Side-chain recognition between a nanobody and a mycobacterial DUF3060 protein

The target is a DUF3060 domain-containing protein from Mycobacteriaceae, possibly a single domain of it.

Target sequence: MVTAPAAHAIYGDTHIVGQGIRQTVDCNDATLYVLGSQNIINVVGSCWAITVQGSSNTIIADTVVNDITVYGIDQTVFFHNGEPALIDRGRELGMANRLQRVPA

Starting nanobody, numbered sequentially along the chain: QVQLQESGGGLVQAGGSLRLSCAASGITSSDYIMAWYRQTPGKQRERIAIIANEGVTFYVDSVKGRFTISRDDAKNTMYLQMNSLIPEDTAVYYCNLVILGREDVDDFWGRGTQVTVSS

This is the structural model for those sequences.
Amino acid sequence: MVTAPAAHAIYGDTHIVGQGIRQTVDCNDATLYVLGSQNIINVVGSCWAITVQGSSNTIIADTVVNDITVYGIDQTVFFHNGEPALIDRGRELGMANRLQRVPA
Amino acid sequence: QVQLQESGGGLVQAGGSLRLSCAASGITSSDYIMAWYRQTPGKQRERIAIIANEGVTFYVDSVKGRFTISRDDAKNTMYLQMNSLIPEDTAVYYCNLVILGREDVDDFWGRGTQVTVSS
């Protein structure tokens, strides 16, 4: 499996920072952070957690263990497996975000 | 090379219905997600409906209950059934396809089709 060069983390969490990024990444059991706008990230493997900040980001993940946390507006996180806590900080401000389990 | 072609747009009176189609060609993967976006002049494109693998669908609140997205994987074609149309639905509608690769993600866009809802 080949992860995106800028997003691969050897000993820690993966950070994707930017706009319009289109990548497949592997969390390698750590946390994925996405900061920016209009990114589409395909996540393979298992993540401890996923945190998304910004606007109009789309994350398609496989397994998430602990939590999925989003800030901002129009964020979409689909995940296939796991029982993570779903924390939508944008909803408290009336912003539309979508954190949803989908079949693989 | 992946190409997307929308059809089915046009002029319709408020309360009416339209069915949009998006035919995809050049796809060599079965792991993709499709969506419909719309755009009015001066505003950013809005994703209004998504259909993921295995047919799971999602809609924004403004179209939920009125619009239905579907896809025919044998024909690589996505549809948008639009019912109970209102003038606020007037926009250019774009087909979007996102290929979920093991190493990268590629997305593709159609040229758009105009939908105009008159009162």

Every structure and every effect on binding described here is computed, and none is measured.

The first mutant carries Arg102Lys in the nanobody's CDR3 and is a better predicted binder than the starting design. Arginine here only grazes the target's Thr24, and lysine does the same. The substitution keeps the positive charge while replacing the broad guanidinium group with a compact amine, but the contacts do not explain the gain. This mutant becomes the incumbent, the design on which the next is built and against which it is compared.

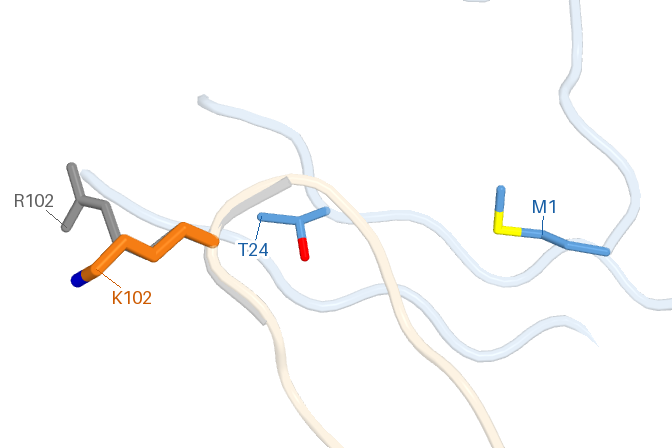
Arg102Lys beside the target's Met1 and Thr24, with the old side chain in gray, the new one in orange and target residues in blue. Here and below, any dashes link polar atoms that lie close in one sampled model; only those that persist from model to model count as bonds in the text.

With Ile50Val in CDR2, predicted affinity falls sharply. Isoleucine rests against the target's Phe78, an aromatic ring presented by a strand, whereas the valine mutant cannot be placed on the target with confidence. Valine is just one methyl group smaller, which suggests that the full reach of isoleucine is needed to meet the ring. Ile50 stays.

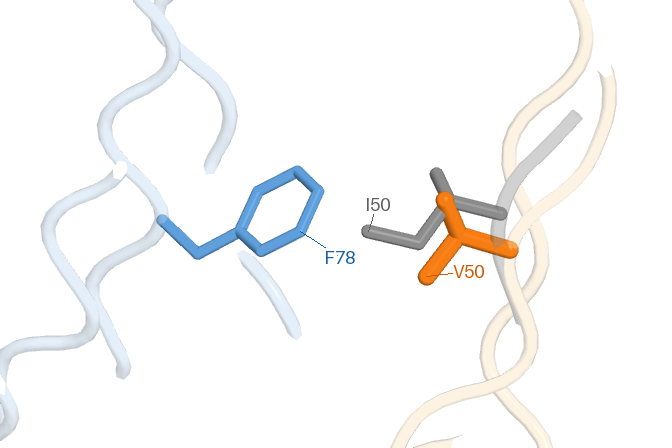
Ile50Val and the target's Phe78.

Val105Ile, in CDR3, is expected to reduce affinity greatly. Valine nestles among the target's Arg22, Gln23, Ile40 and Asn42, but isoleucine finds no stable contact. The nanobody shifts, and its Glu54 leaves the target's Pro103, its Asp104 loses a backbone hydrogen bond to Thr24, and its Asp107 no longer packs against Arg22. The site probably has no room for another methyl group, and valine is retained.

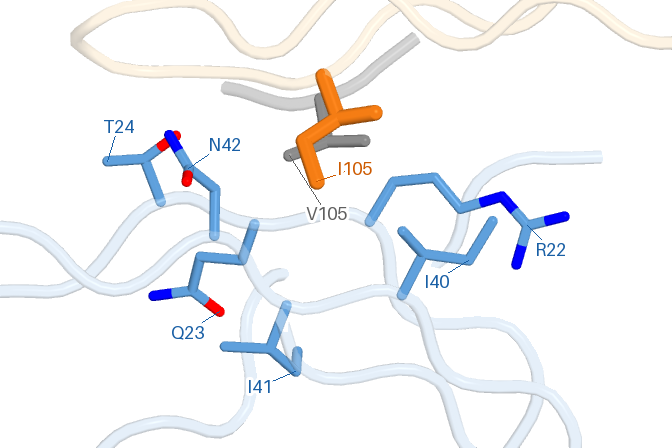
Val105Ile among the target's Arg22, Gln23, Thr24, Ile40, Ile41 and Asn42.

The CDR2 substitution Phe58Leu is predicted to stabilize the complex. Phenylalanine lies against the target's Arg98; leucine keeps that contact and also meets Phe78, while the nanobody's Ala52 comes to rest on the same ring. A smaller, branched side chain may let CDR2 settle more closely around Phe78 than a rigid aromatic one does. Leu58 joins Lys102 in the incumbent.

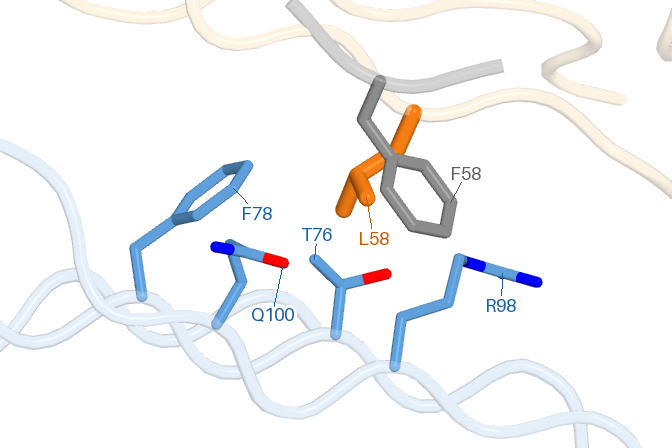
Phe58Leu with the target's Thr76, Phe78, Arg98 and Gln100.

Predicted affinity rises with Ala52Pro, also in CDR2. Alanine touches only the target's Phe78, while proline spans Phe78 and Val102. The nanobody's Asn53 now hydrogen-bonds to the backbone of the target's Pro103, and the backbone of its Tyr59 bonds to Arg98, although its Glu54 loses contact with Pro103. Proline adds nonpolar surface and restricts the backbone, so it plausibly both fills the space and holds the loop in a favorable shape. It is carried forward.

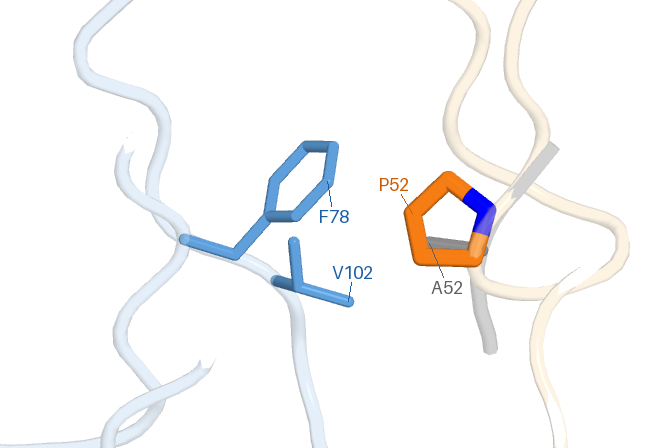
Ala52Pro with the target's Phe78 and Val102.

At the same position, the Pro52Ile mutant scores below the incumbent. Isoleucine still reaches the target's Phe78 and Val102, and the nanobody's Val56 gains a contact with Phe78, but the hydrogen bond from its Asn53 to the Pro103 backbone disappears. Nonpolar contact alone thus seems insufficient to replace proline, whose ring may help position the neighboring asparagine.

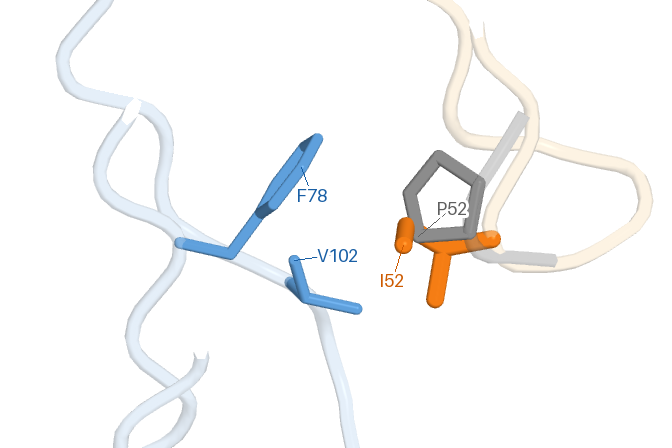
Pro52Ile beside the target's Phe78 and Val102.

Pro52Trp gives a far poorer predicted binder. The indole covers more of the target than proline does, adding Ile60 and His80 to Phe78 and Val102. However, the nanobody's Asn53 again loses its hydrogen bond, and its Val56 parts from the target's Gln100, which it touches in the incumbent. The bulky ring probably displaces the rest of the loop at a cost that its own contacts cannot repay. Proline remains.

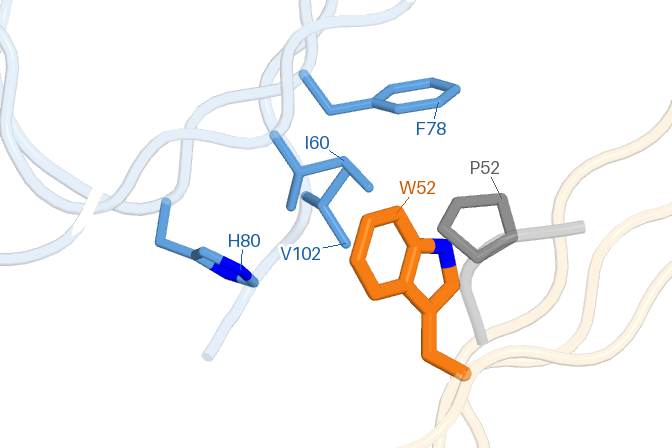
Pro52Trp with the target's Ile60, Phe78, His80 and Val102.

In CDR3, Glu103Ser leaves predicted affinity essentially unchanged. Glutamate and serine alike make only glancing contact with the target's Thr24. Neither the negative charge nor the length of glutamate appears to contribute much, and the incumbent stands.

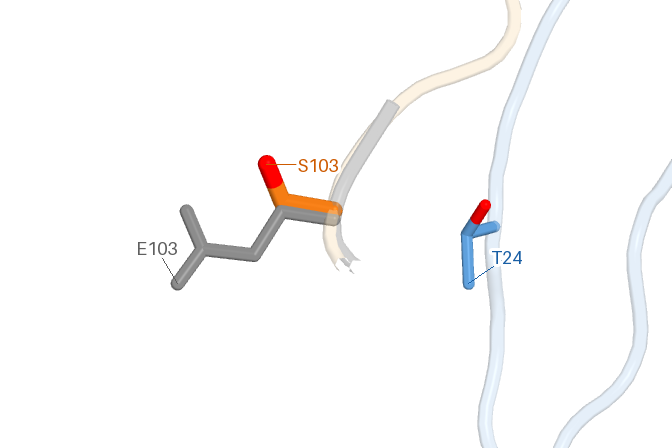
Glu103Ser near the target's Thr24.

Tyr59Phe, in CDR2, is predicted to destabilize the complex. This residue hydrogen-bonds to the target's Arg98 through its backbone, and the bond survives removal of the hydroxyl group. What is lost is the contact between the nanobody's Val56 and the target's Gln100. The effect seems indirect, and the contacts do not show how it arises. Tyrosine is kept.

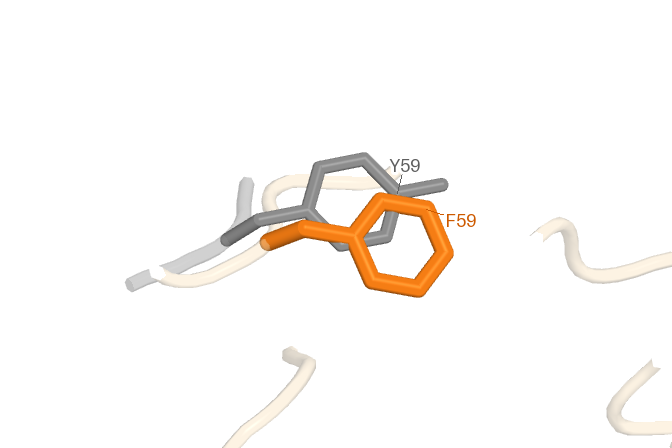
Tyr59Phe, with no target residue close enough to be drawn.

The Val98Ile mutant, altered in CDR3, scores level with the incumbent. Both side chains lean on the target's Ile40, a natural pairing of aliphatic groups. Unlike position 105, this site apparently has room for an extra methyl group, though it offers that group no new partner. The substitution is not adopted.

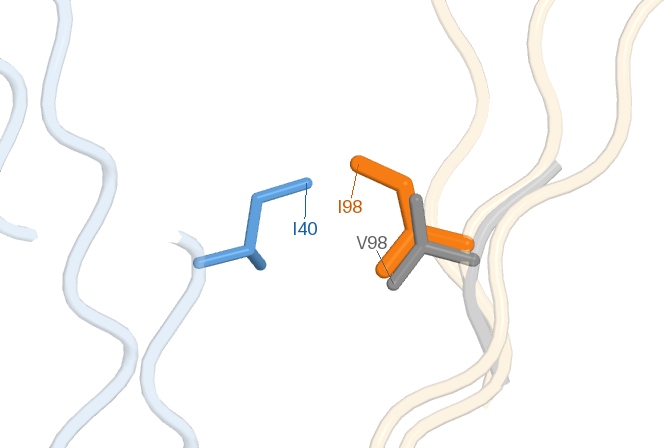
Val98Ile and the target's Ile40.

Gly101Arg, further along CDR3, is expected to have little effect on affinity. Glycine hydrogen-bonds through its backbone to the target's Thr24 and Asn42, and arginine preserves this arrangement without adding a contact. Because the main chain does the work, even a long, charged side chain can evidently be accommodated. The incumbent keeps its glycine.

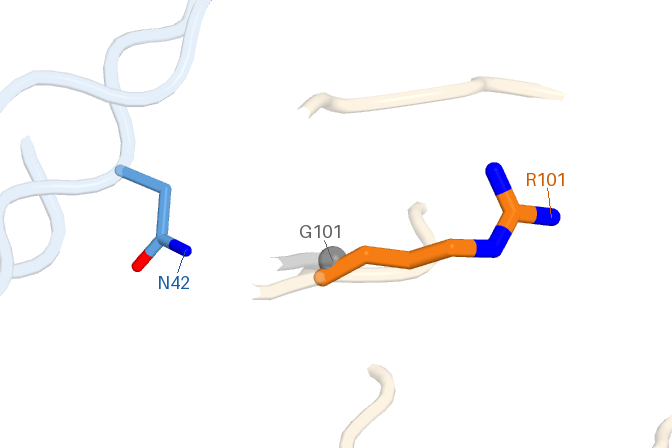
Gly101Arg near the target's Asn42.

Glu103Ile is expected to reduce affinity severely. Glutamate merely brushes the target's Thr24, yet with isoleucine no reliable binding arrangement emerges, so the loss cannot be traced to a particular contact. Since serine is tolerated, the missing charge is an unlikely cause. A hydrophobic side chain branched at its beta carbon may instead disfavor the shape this part of CDR3 needs. The mutant is set aside.

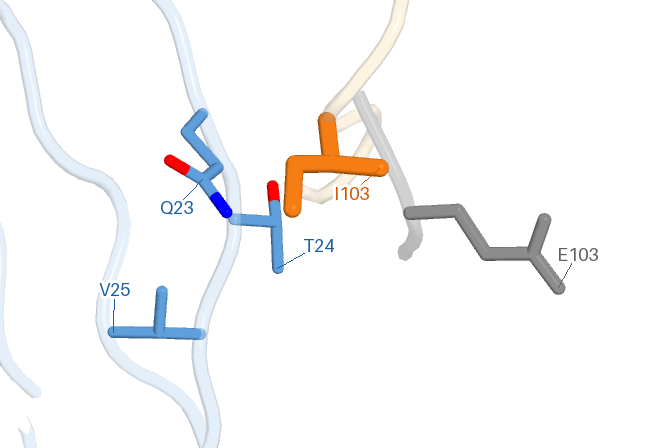
Glu103Ile laid onto the incumbent's pose, with the target's Gln23, Thr24 and Val25.

Predicted affinity falls with Asn53Trp in CDR2. Asparagine hydrogen-bonds to the backbone of the target's Pro103, whereas tryptophan lies against His80 and Val102. Meanwhile the nanobody's Ile33, Pro52 and Val56 lose their hold on the target's Ile60, Val102 and Gln100, respectively. A small polar side chain seems to suit this spot better than a large ring that disturbs the surrounding packing, and Asn53 stays.

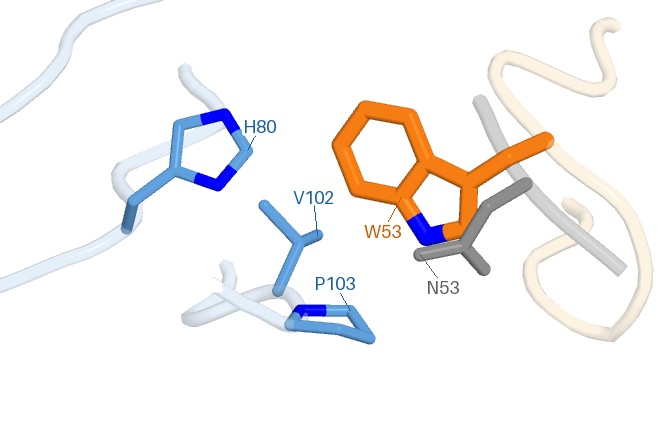
Asn53Trp with the target's His80, Val102 and Pro103.

The Leu58Tyr mutant scores far below the incumbent. Leucine now fits among the target's Phe78, Arg98 and Gln100, but tyrosine touches only Arg98, as the original phenylalanine did. The nanobody's Val56 also leaves Gln100, and its Tyr59 loses the backbone bond to Arg98. Both aromatic residues fare worse than leucine, which suggests that a ring here keeps CDR2 from seating properly. Leucine is retained.

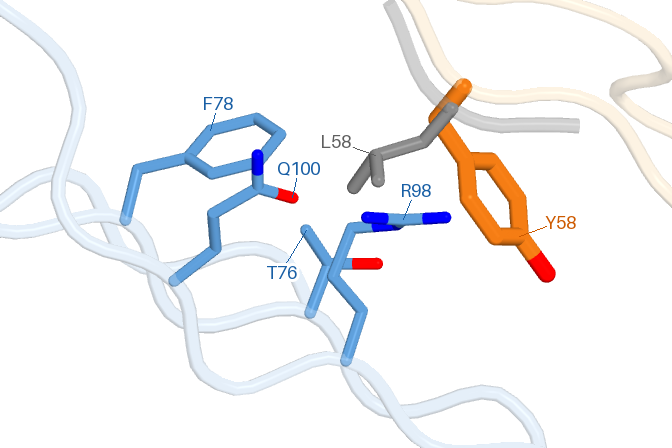
Leu58Tyr with the target's Thr76, Phe78, Arg98 and Gln100.

Tyr59Val is neither a better nor a poorer predicted binder. The backbone hydrogen bond to the target's Arg98 gives way to a faint contact, at no evident cost. Valine has neither ring nor hydroxyl, so the earlier setback with phenylalanine cannot simply mean that the hydroxyl is required. The incumbent is unchanged.

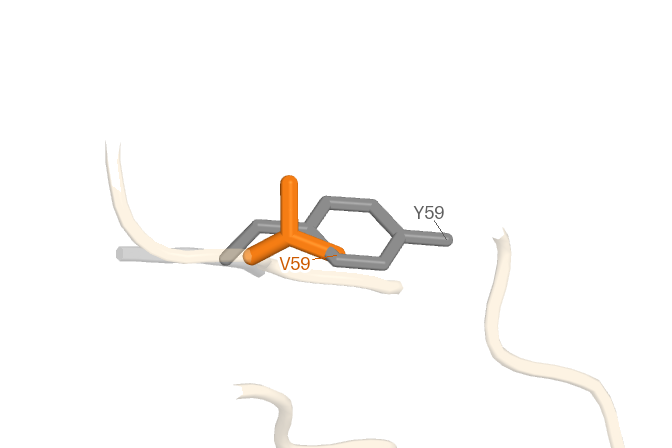
Tyr59Val, with no target residue near enough to be shown.

Asp104Pro, in CDR3, is predicted to destabilize the complex markedly. Aspartate forms a backbone hydrogen bond with the target's Thr24, while the proline mutant yields no trustworthy model of the complex. Proline lacks an amide hydrogen and limits backbone rotation, and either property could spoil pairing with the target's strand. The rigidity that may help at position 52 appears ill suited here, so Asp104 remains.

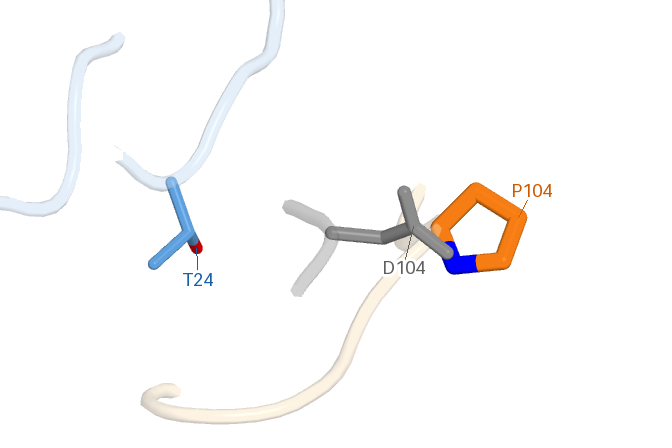
Asp104Pro laid onto the incumbent's pose, beside the target's Thr24.

With Glu103Gln, predicted affinity holds steady. Glutamine has much the same shape as glutamate without the charge, and it skims the target's Thr24 in the same way. Together with serine and isoleucine, it suggests that this position accepts polar side chains of different lengths but not a branched hydrophobic one. Glutamate is kept.

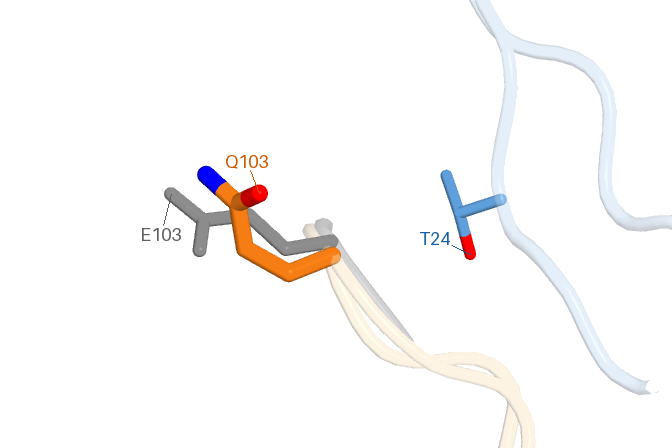
Glu103Gln near the target's Thr24.

The Tyr59Thr mutant scores about the same as the incumbent. Like valine, threonine gives up the backbone hydrogen bond and makes only slight contact with the target's Arg98. That bond therefore looks dispensable, and the penalty for phenylalanine, which keeps it, remains unexplained. Tyrosine stays in place.

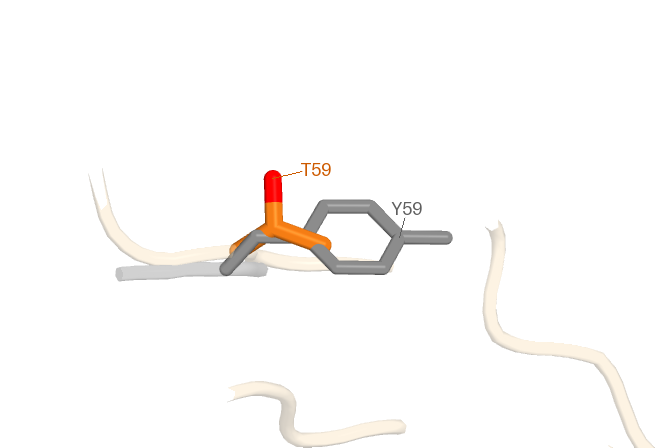
Tyr59Thr, with no target residue close enough to appear.

The best design overall combines Ala52Pro, Phe58Leu and Arg102Lys. It is a far better predicted binder than the starting nanobody, and its interface is modelled with confidence.

Final sequence: QVQLQESGGGLVQAGGSLRLSCAASGITSSDYIMAWYRQTPGKQRERIAIIPNEGVTLYVDSVKGRFTISRDDAKNTMYLQMNSLIPEDTAVYYCNLVILGKEDVDDFWGRGTQVTVSS

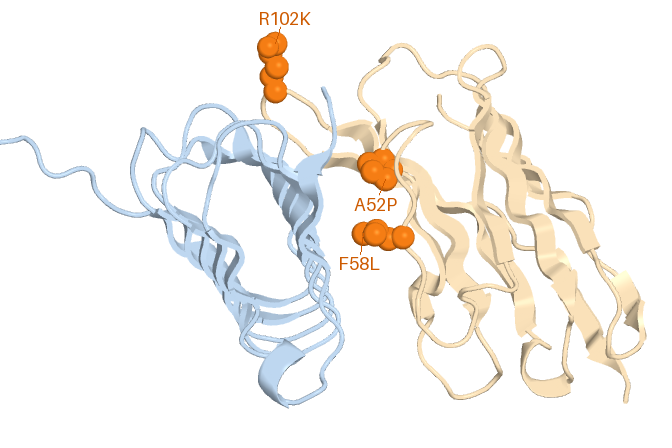
The whole final complex, with the target in pale blue, the nanobody in pale orange and the side chains that differ from the start as orange spheres.

The predictions favor a binder that covers the target's strands with closely fitted, mostly aliphatic side chains. Around the target's Phe78, CDR2 does best with isoleucine at 50, proline at 52 and leucine at 58, supported by Val56 against the target's Gln100 and Val102. A small polar Asn53 reaches the backbone of the target's Pro103. Shortening residue 50, enlarging 52 or 53, and placing an aromatic ring at 58 are all disfavored. Position 59 accepts tyrosine, valine or threonine, but fares worse with phenylalanine.

In CDR3, the predictions favor valine at 105, where even isoleucine appears too large, and a backbone at 101 and 104 able to hydrogen-bond with the target's Thr24 and, from 101, Asn42. Position 98 takes valine or isoleucine against the target's Ile40, 101 tolerates arginine, and 102 prefers lysine to arginine. Position 103 is best kept polar, and isoleucine there and proline at 104 are to be avoided.

The remaining modelled contacts are not tested by substitution. The nanobody's Ile33 and Leu100 pack against the target's Ile60, with Leu100 also meeting Asn42; its framework Arg47 hydrogen-bonds to Thr58 and Thr76; and its Asp107 forms a salt bridge with Arg22. Its framework Lys64 lies near the target's like-charged Arg98, at an unknown cost. Where contacts are tested, the predictions favor a snug fit that preserves neighboring interactions over added bulk.